The target was a phosphoesterase.

Target sequence: MKALILSDSHGLTELLEVISKRHREDVDLMIHCGDSELEIDAKELQGFHVVRGNCDFRGEFPEEFIHQENDVKIYATHGHLYGIKQTLQKLHYRCRELGATIACFGHSHMLGAEVIDGILFINPGSILLPRMRKEKTYAIIDTYGKSAKVIFYSIDGKELLSSSFDLNQ

Starting minibinder sequence: QLEVLGFLFSAEMTDEEEDQLSEEYLEYQDTGGDPVAFFRDYVRRTGKPIRVLFADENNRLTYIEFPPR

A model of the two together, with the target as the first chain:
Amino acid sequence: MKALILSDSHGLTELLEVISKRHREDVDLMIHCGDSELEIDAKELQGFHVVRGNCDFRGEFPEEFIHQENDVKIYATHGHLYGIKQTLQKLHYRCRELGATIACFGHSHMLGAEVIDGILFINPGSILLPRMRKEKTYAIIDTYGKSAKVIFYSIDGKELLSSSFDLNQ
Amino acid sequence: QLEVLGFLFSAEMTDEEEDQLSEEYLEYQDTGGDPVAFFRDYVRRTGKPIRVLFADENNRLTYIEFPPR
């Protein structure tokens, strides 16, 4: 299964469409991890499963998204309700409750990926306002069995880095 | 050799402090300096402990905790 993950677009419109068109025929799922600052019916969000971020005052986006496909359960949330700038412990607990194997979030604008207790935690960074790196980014997750490959892209579609993770840890 | 991959955790930073840290780190990175030394010095100056996820040149991941003392 392939999932496109982006986040924290903060009012961007055309770039969402550009990234969607670039990948939508190659991915099974597209997720926006919040702070889109667009209306729920915005055309630029078509094809994305969008969650509510802390800056989303105008739309009625859900706070979480859950997708089960075979042995993989993806949980997506913005992260602000879980204090992800301080710790992943609360989000980790929620993932345990749900039986999630992949957690996608945003909020910090810092790209990253890490496995904790067999759960892959992914932040795609921000397509507008990155922190701790210069690149504006999104990510694609490619899963096979209990393995996942995460590829981070710059917004122009250039691969920046990739890592493979074993979810049996 | 180490590069900040993304996950940085701080108990006590405001959004403004995070923005300033990010700006200072990017300027420091342009000097070619050691990222570990940067965060050690930052925590020594601020007293605000942080934990940072790094990647090496082979994308191997390492957490480093920077306690205040």

All structures and binding outcomes below were predicted from modelled complexes, and none was measured.

## Variant 1

The binder received leucine in place of Phe9 and glutamine in place of Phe39. Phe9 had rested against target Ile84, Gln86, Thr87 and Leu88, and Phe39 against target Met132. Predicted binding was reduced, and the starting design remained the incumbent. The variant could not be placed reliably on the target, so the cost of each lost ring was unknown.

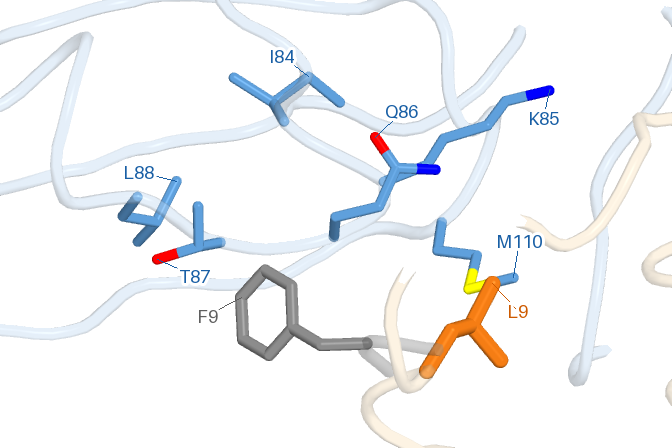
Leucine in place of Phe9, overlaid on the earlier pose near target Ile84 to Leu88, with the old side chain gray, the new orange and target residues blue. These views use one predicted model apiece and draw its polar contacts as dashes; some don't hold up in repeat predictions, and the text doesn't count them.

## Variant 2

Tryptophan was introduced in place of Gly6, and glycine in place of Phe9. Gly6 had formed a backbone hydrogen bond with target Leu111, while Phe9 lay against the target's Ile84 to Leu88 segment. The modelled interface improved, making this the incumbent. Trp6 occupied much of Phe7's former site, including target Phe105, Gly112, Ala113 and Asn123. Binder Phe7 moved to target Met110 and Met132, and Gly9 bonded backbone to backbone with target Lys85. The strand apparently slipped by one residue, anchored by the larger ring, although the two substitutions could not be credited separately.

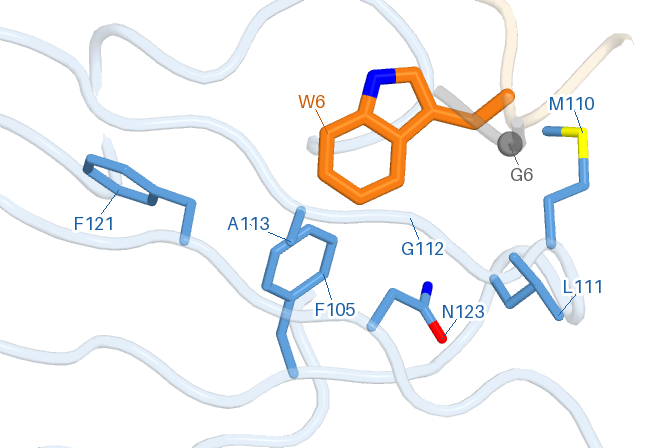
Tryptophan in place of Gly6, with target Phe105, Met110 to Ala113, Phe121 and Asn123.

## Variant 3

This variant carried phenylalanine in place of Tyr25, which touched target Met132, and glutamate in place of Asn59, which touched target Leu161 and hydrogen-bonded to the Ser162 backbone. The predicted effect was strongly negative. Phe25 retained its contact, while Glu59 left Leu161 and bonded to target Ser162 and Ser163. These modest changes did not explain so large a decline.

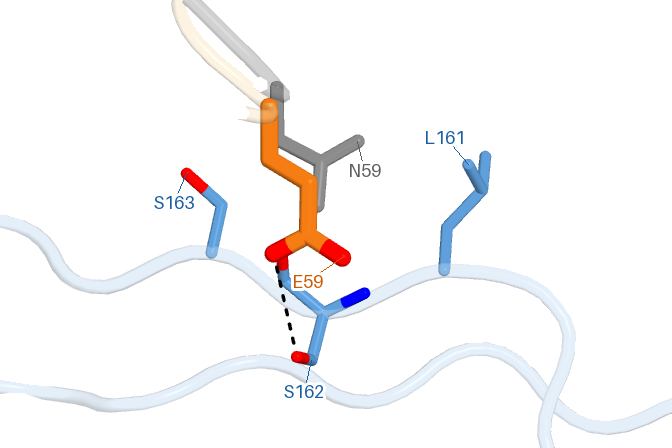
Glutamate in place of Asn59, with target Leu161, Ser162 and Ser163.

## Variant 4

Tyrosine was tested in place of Leu8, a neighbor of target Gln86, with asparagine in place of Glu12, which had no stable contact. The pair was expected to hurt binding and was dropped. Tyr8 additionally reached target Leu88 and Glu114, but binder Leu5 lost target Gly112. The bulky ring may have displaced the strand.

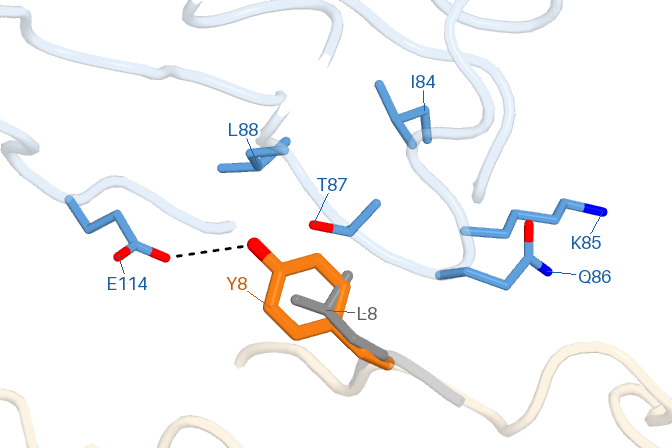
Tyrosine in place of Leu8, with target Ile84 to Leu88 and Glu114.

## Variant 5

The substitutions were glutamine in place of Asp19, a salt-bridge partner of target Arg131, and tryptophan in place of Phe39, which lay against target Met132. The modelled interface deteriorated. Trp39 still touched Met132, but Gln19 offered Arg131 only a neutral hydrogen bond, so the lost charge pairing may have contributed.

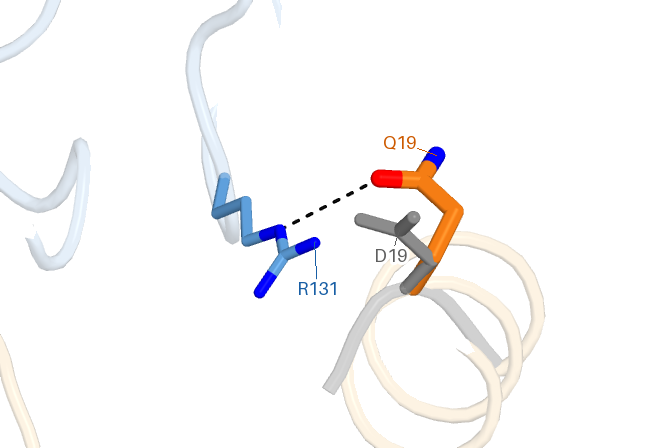
Glutamine in place of Asp19, with target Arg131.

## Variant 6

The sole substitution was isoleucine in place of Glu18, which had formed salt bridges with target Lys85 and Arg131. Predicted binding was reduced, and variant 2 stayed the incumbent. Ile18 packed against target Lys85 and Gln86, while binder Asp15 also lost its bridge to Lys85. In this background, nonpolar contact apparently did not repay the missing ion pairs.

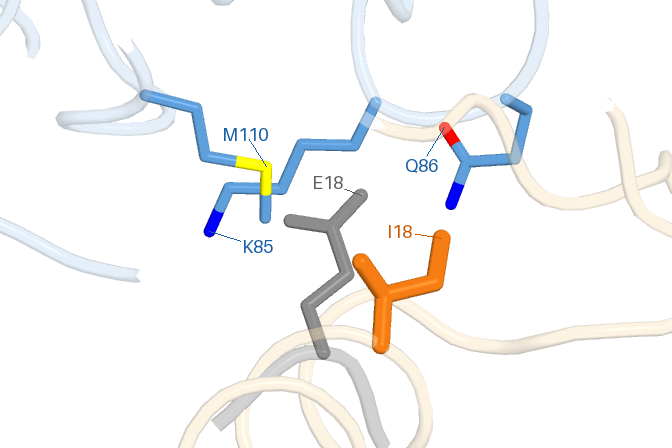
Isoleucine in place of Glu18, with target Lys85, Gln86 and Met110 and the old binder overlaid on the new pose.

## Variant 7

Isoleucine was introduced in place of Phe7, which touched target Met110 and Met132. The predicted effect was positive, and the variant became the incumbent. Ile7 kept both methionine contacts, and binder Trp6 now reached target Phe121. A smaller, β-branched residue, well suited to a strand, probably let the adjacent tryptophan settle further in.

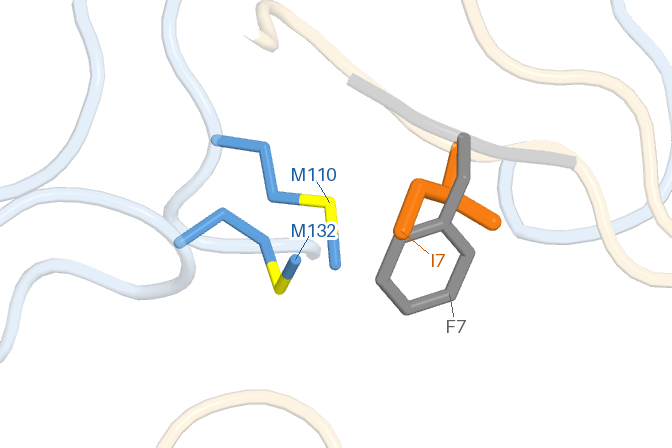
Isoleucine in place of Phe7, with target Met110 and Met132.

## Variant 8

The binder received isoleucine in place of Leu8, which contacted target Gln86, and aspartate in place of Glu23, which had no lasting partner. Predicted binding was improved, and both were carried into the new incumbent. Ile8 added target Leu88, and binder Trp6 gained target Ile122 and a backbone hydrogen bond with Leu111. Asp23 made no stable contact, so better seating of the strand by Ile8 was a plausible but untested explanation.

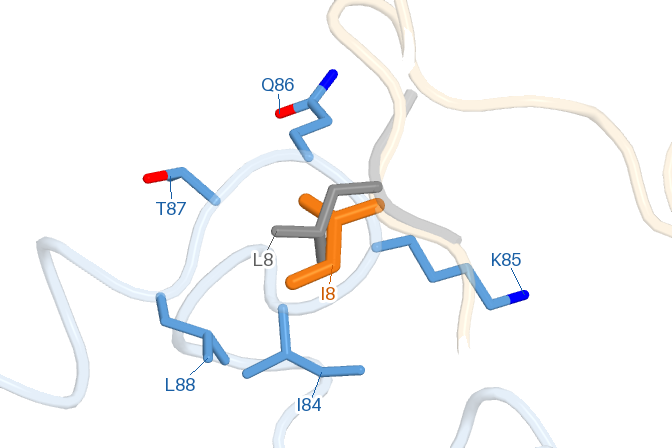
Isoleucine in place of Leu8, with target Ile84 to Leu88.

## Variant 9

This variant had isoleucine in place of Leu21, which grazed target Met132, and valine in place of Leu53, which packed against target Gly112. The modelled interface deteriorated sharply. Ile21 remained peripheral, Val53 only brushed target Glu114, and binder Trp6 lost its backbone bond. Leucine's reach or shape at position 53 may have supported the pose.

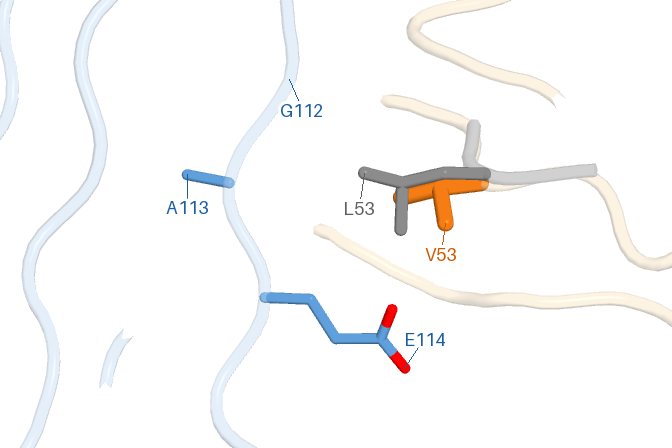
Valine in place of Leu53, with target Gly112, Ala113 and Glu114.

## Variant 10

Isoleucine in place of Leu53 was combined with tyrosine in place of Leu61. Leu53 had touched target Gly112, and Leu61 target Ala113, Ser163 and Phe165. The combination was expected to hurt binding considerably. Ile53, like valine, lost Gly112. Tyr61 hydrogen-bonded to the Ala113 backbone but left Ser163 and Phe165, suggesting that the rigid ring fitted that patch poorly.

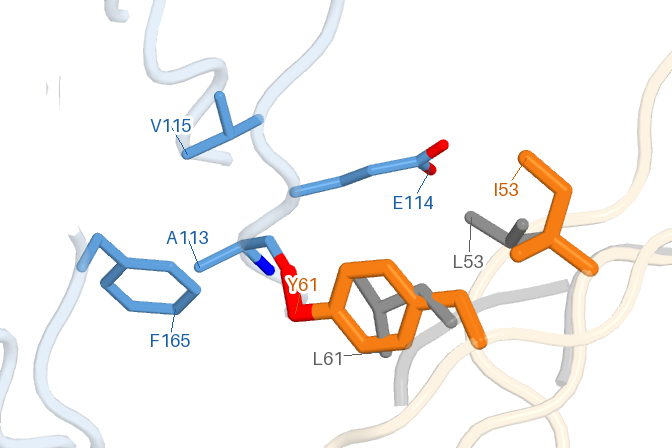
Tyrosine in place of Leu61 and isoleucine in place of Leu53, with target Ala113 to Val115 and Phe165 and the old binder overlaid on the new pose.

## Variant 11

Methionine was tested in place of Leu5, which lay against target Leu111 and Gly112, with glutamate in place of Ile8, which lay against target Gln86 and Leu88. Predicted binding was greatly reduced. Met5 kept both contacts, whereas Glu8 lost Leu88, and binder Arg51 lost its salt bridge to target Glu114. A charge was probably ill suited to the nonpolar surface of Leu88.

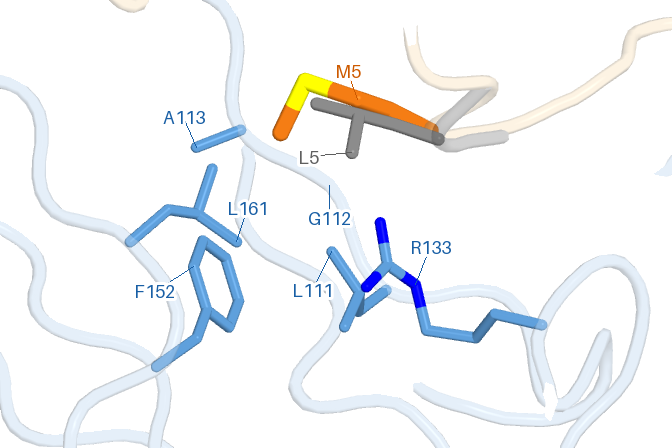
Methionine in place of Leu5, with target Leu111 to Ala113, Arg133, Phe152 and Leu161.

## Variant 12

The substitutions were histidine in place of Leu21 and proline in place of Asp30, positions that only skimmed target Met132 and Lys134, respectively. The predicted effect was markedly negative. His21 stayed marginal, Pro30 had no stable contact, and binder Trp6 lost its backbone bond. Proline, lacking an amide hydrogen, may have disturbed the binder's helix.

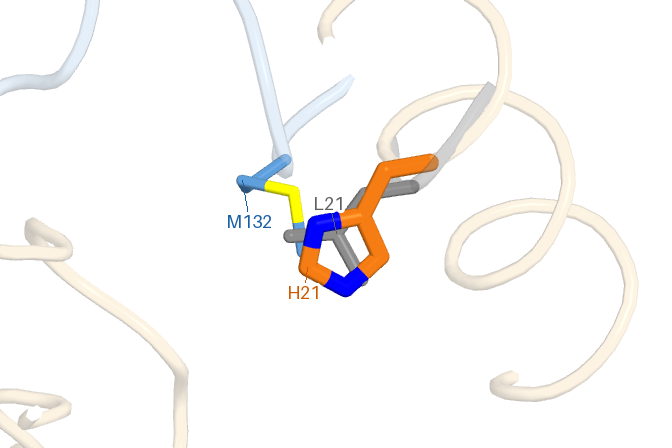
Histidine in place of Leu21, with target Met132.

## Variant 13

The binder received lysine in place of Glu3, which formed a salt bridge with target Arg133, and tyrosine in place of Phe39, which touched target Met132. The modelled interface deteriorated severely, and no reliable binding arrangement emerged. Repulsion between Lys3 and Arg133 was a plausible cause, though the added hydroxyl at position 39 could also have mattered.

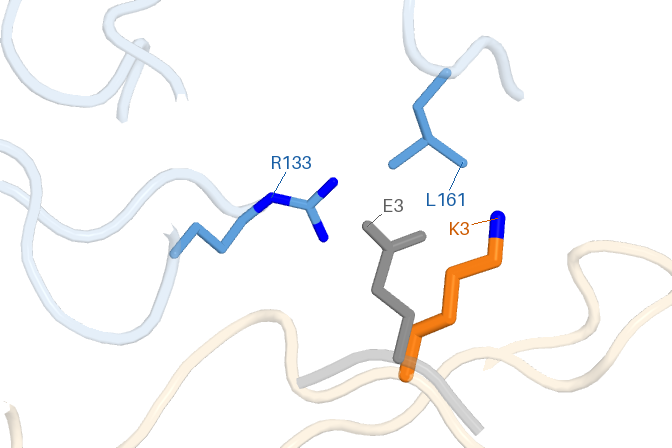
Lysine in place of Glu3, with target Arg133 and Leu161.

## Variant 14

Isoleucine in place of Val4 accompanied alanine in place of Asp15. Val4 had touched target Met132, and Asp15 had formed salt bridges with target Lys85 and Arg131. Predicted binding was substantially reduced. Ile4 preserved its contact, but Ala15 scarcely reached Arg131, pointing to the lost ion pairs as a likely cost.

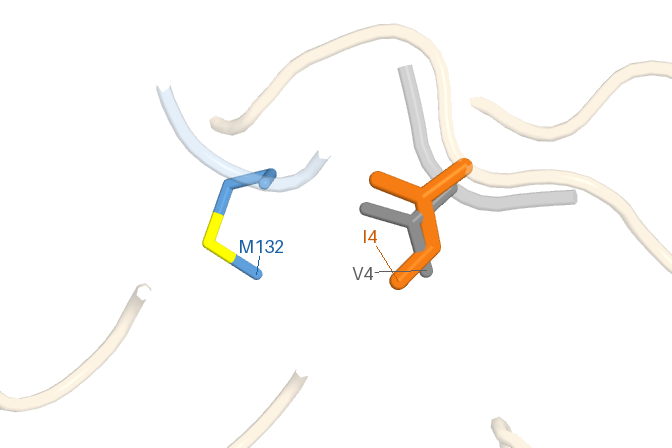
Isoleucine in place of Val4, with target Met132.

## Variant 15

This variant carried tyrosine in place of Leu5, a neighbor of target Leu111 and Gly112, and leucine in place of Gly9, whose backbone bonded to target Lys85. The predicted effect was strongly negative. Leu9 kept that bond, and Tyr5 added target Ala113, Phe152 and Leu161. However, binder Val4 lost target Met132, and Trp6 lost Met110 and its backbone bond, so the extra bulk may have pushed the strand aside.

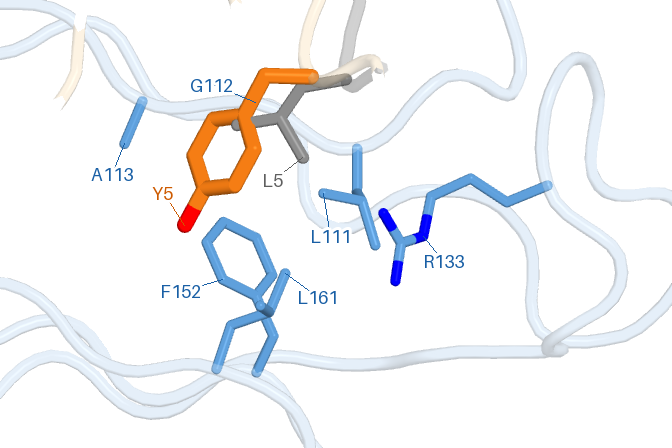
Tyrosine in place of Leu5, with target Leu111 to Ala113, Arg133, Phe152 and Leu161.

## Variant 16

Aspartate was introduced in place of Glu12, which touched target Gln86, and tryptophan in place of Ala55, which barely reached target Leu161. These were expected to hurt binding greatly, leaving variant 8 the incumbent. Asp12 lost its contact. Trp55 spread over target Leu161 to Ser163, but the Trp6 backbone bond and the Arg51 salt bridge disappeared, as if the ring had wedged the binder away.

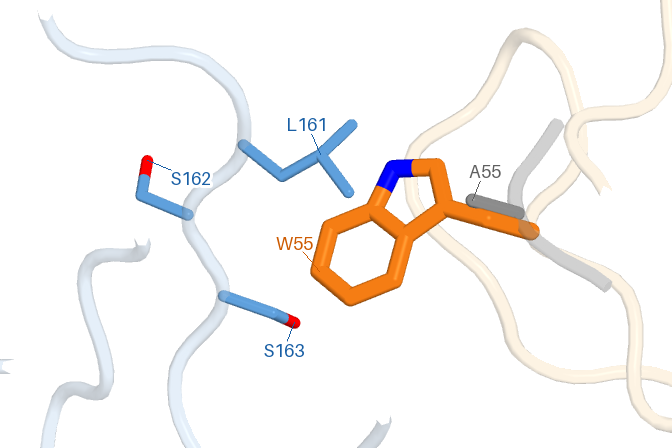
Tryptophan in place of Ala55, with target Leu161, Ser162 and Ser163.

## Variant 17

Isoleucine in place of Glu18 was paired with methionine in place of Leu61. Glu18 had formed salt bridges with target Lys85 and Arg131, while Leu61 touched target Ala113, Ser163 and Phe165. Predicted binding was improved, and the variant became the incumbent. Flexible Met61 added target Phe152 and Leu161. Ile18 packed against target Lys85 and Gln86, and binder Met13 and Asp15 gained hydrogen bonds to Gln86. Trp6 lost its backbone bond, which was evidently dispensable here. Because Ile18 alone had been unfavorable, Met61 may have supplied the gain, but the background had also changed.

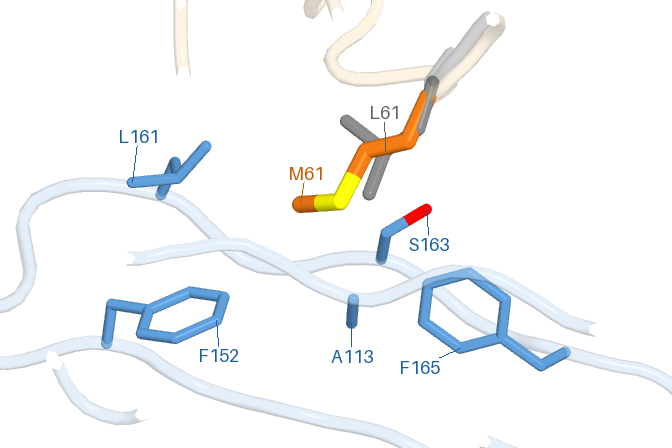
Methionine in place of Leu61, with target Ala113, Phe152, Leu161, Ser163 and Phe165.

## What the predictions favored

Variant 17 was the best design overall, with a confidently modelled interface and predicted binding far better than that of the starting design.

Final sequence: QLEVLWIIGSAEMTDEEIDQLSDEYLEYQDTGGDPVAFFRDYVRRTGKPIRVLFADENNRMTYIEFPPR

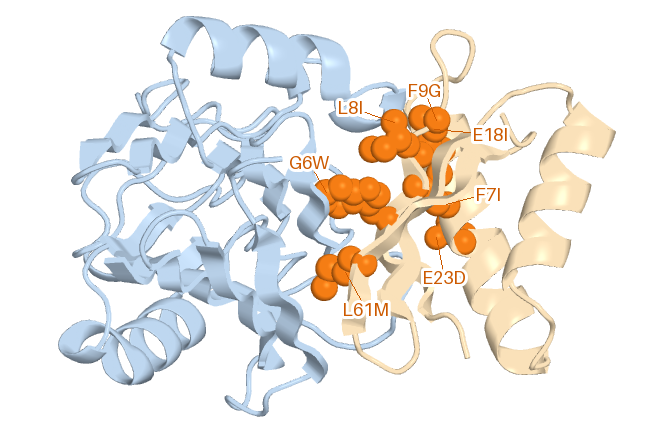
The final complex, with the target pale blue, the binder pale orange and side chains that differ from the start as orange spheres.

The predictions favored a binder strand anchored by tryptophan at position 6, against target Phe105, Phe121 and Asn123. It was followed by compact isoleucines at 7 and 8, facing target Met132 and Leu88, and glycine at 9, bonded to the target Lys85 backbone. Leucines at 5 and 53 covered target Gly112, and flexible methionine at 61 suited the patch formed by target Phe152, Leu161 and Phe165.

Around this nonpolar core, the favored design kept acidic residues at 3, 15, 19, 23 and 30 toward the target's basic Lys85, Arg131, Arg133 and Lys134, and Arg51 opposite target Glu114. Glu18 was replaceable only in the later setting.

The predictions argued against new aromatic bulk at binder positions 5, 8, 55 and 61, charge at 8, β-branching at 53, replacement of Phe39, and loss of the acids at 3, 15 and 19. Most of these cautions came from paired substitutions and remained tentative. Extra contacts at one position often brought no predicted benefit when others were lost along the anchoring strand.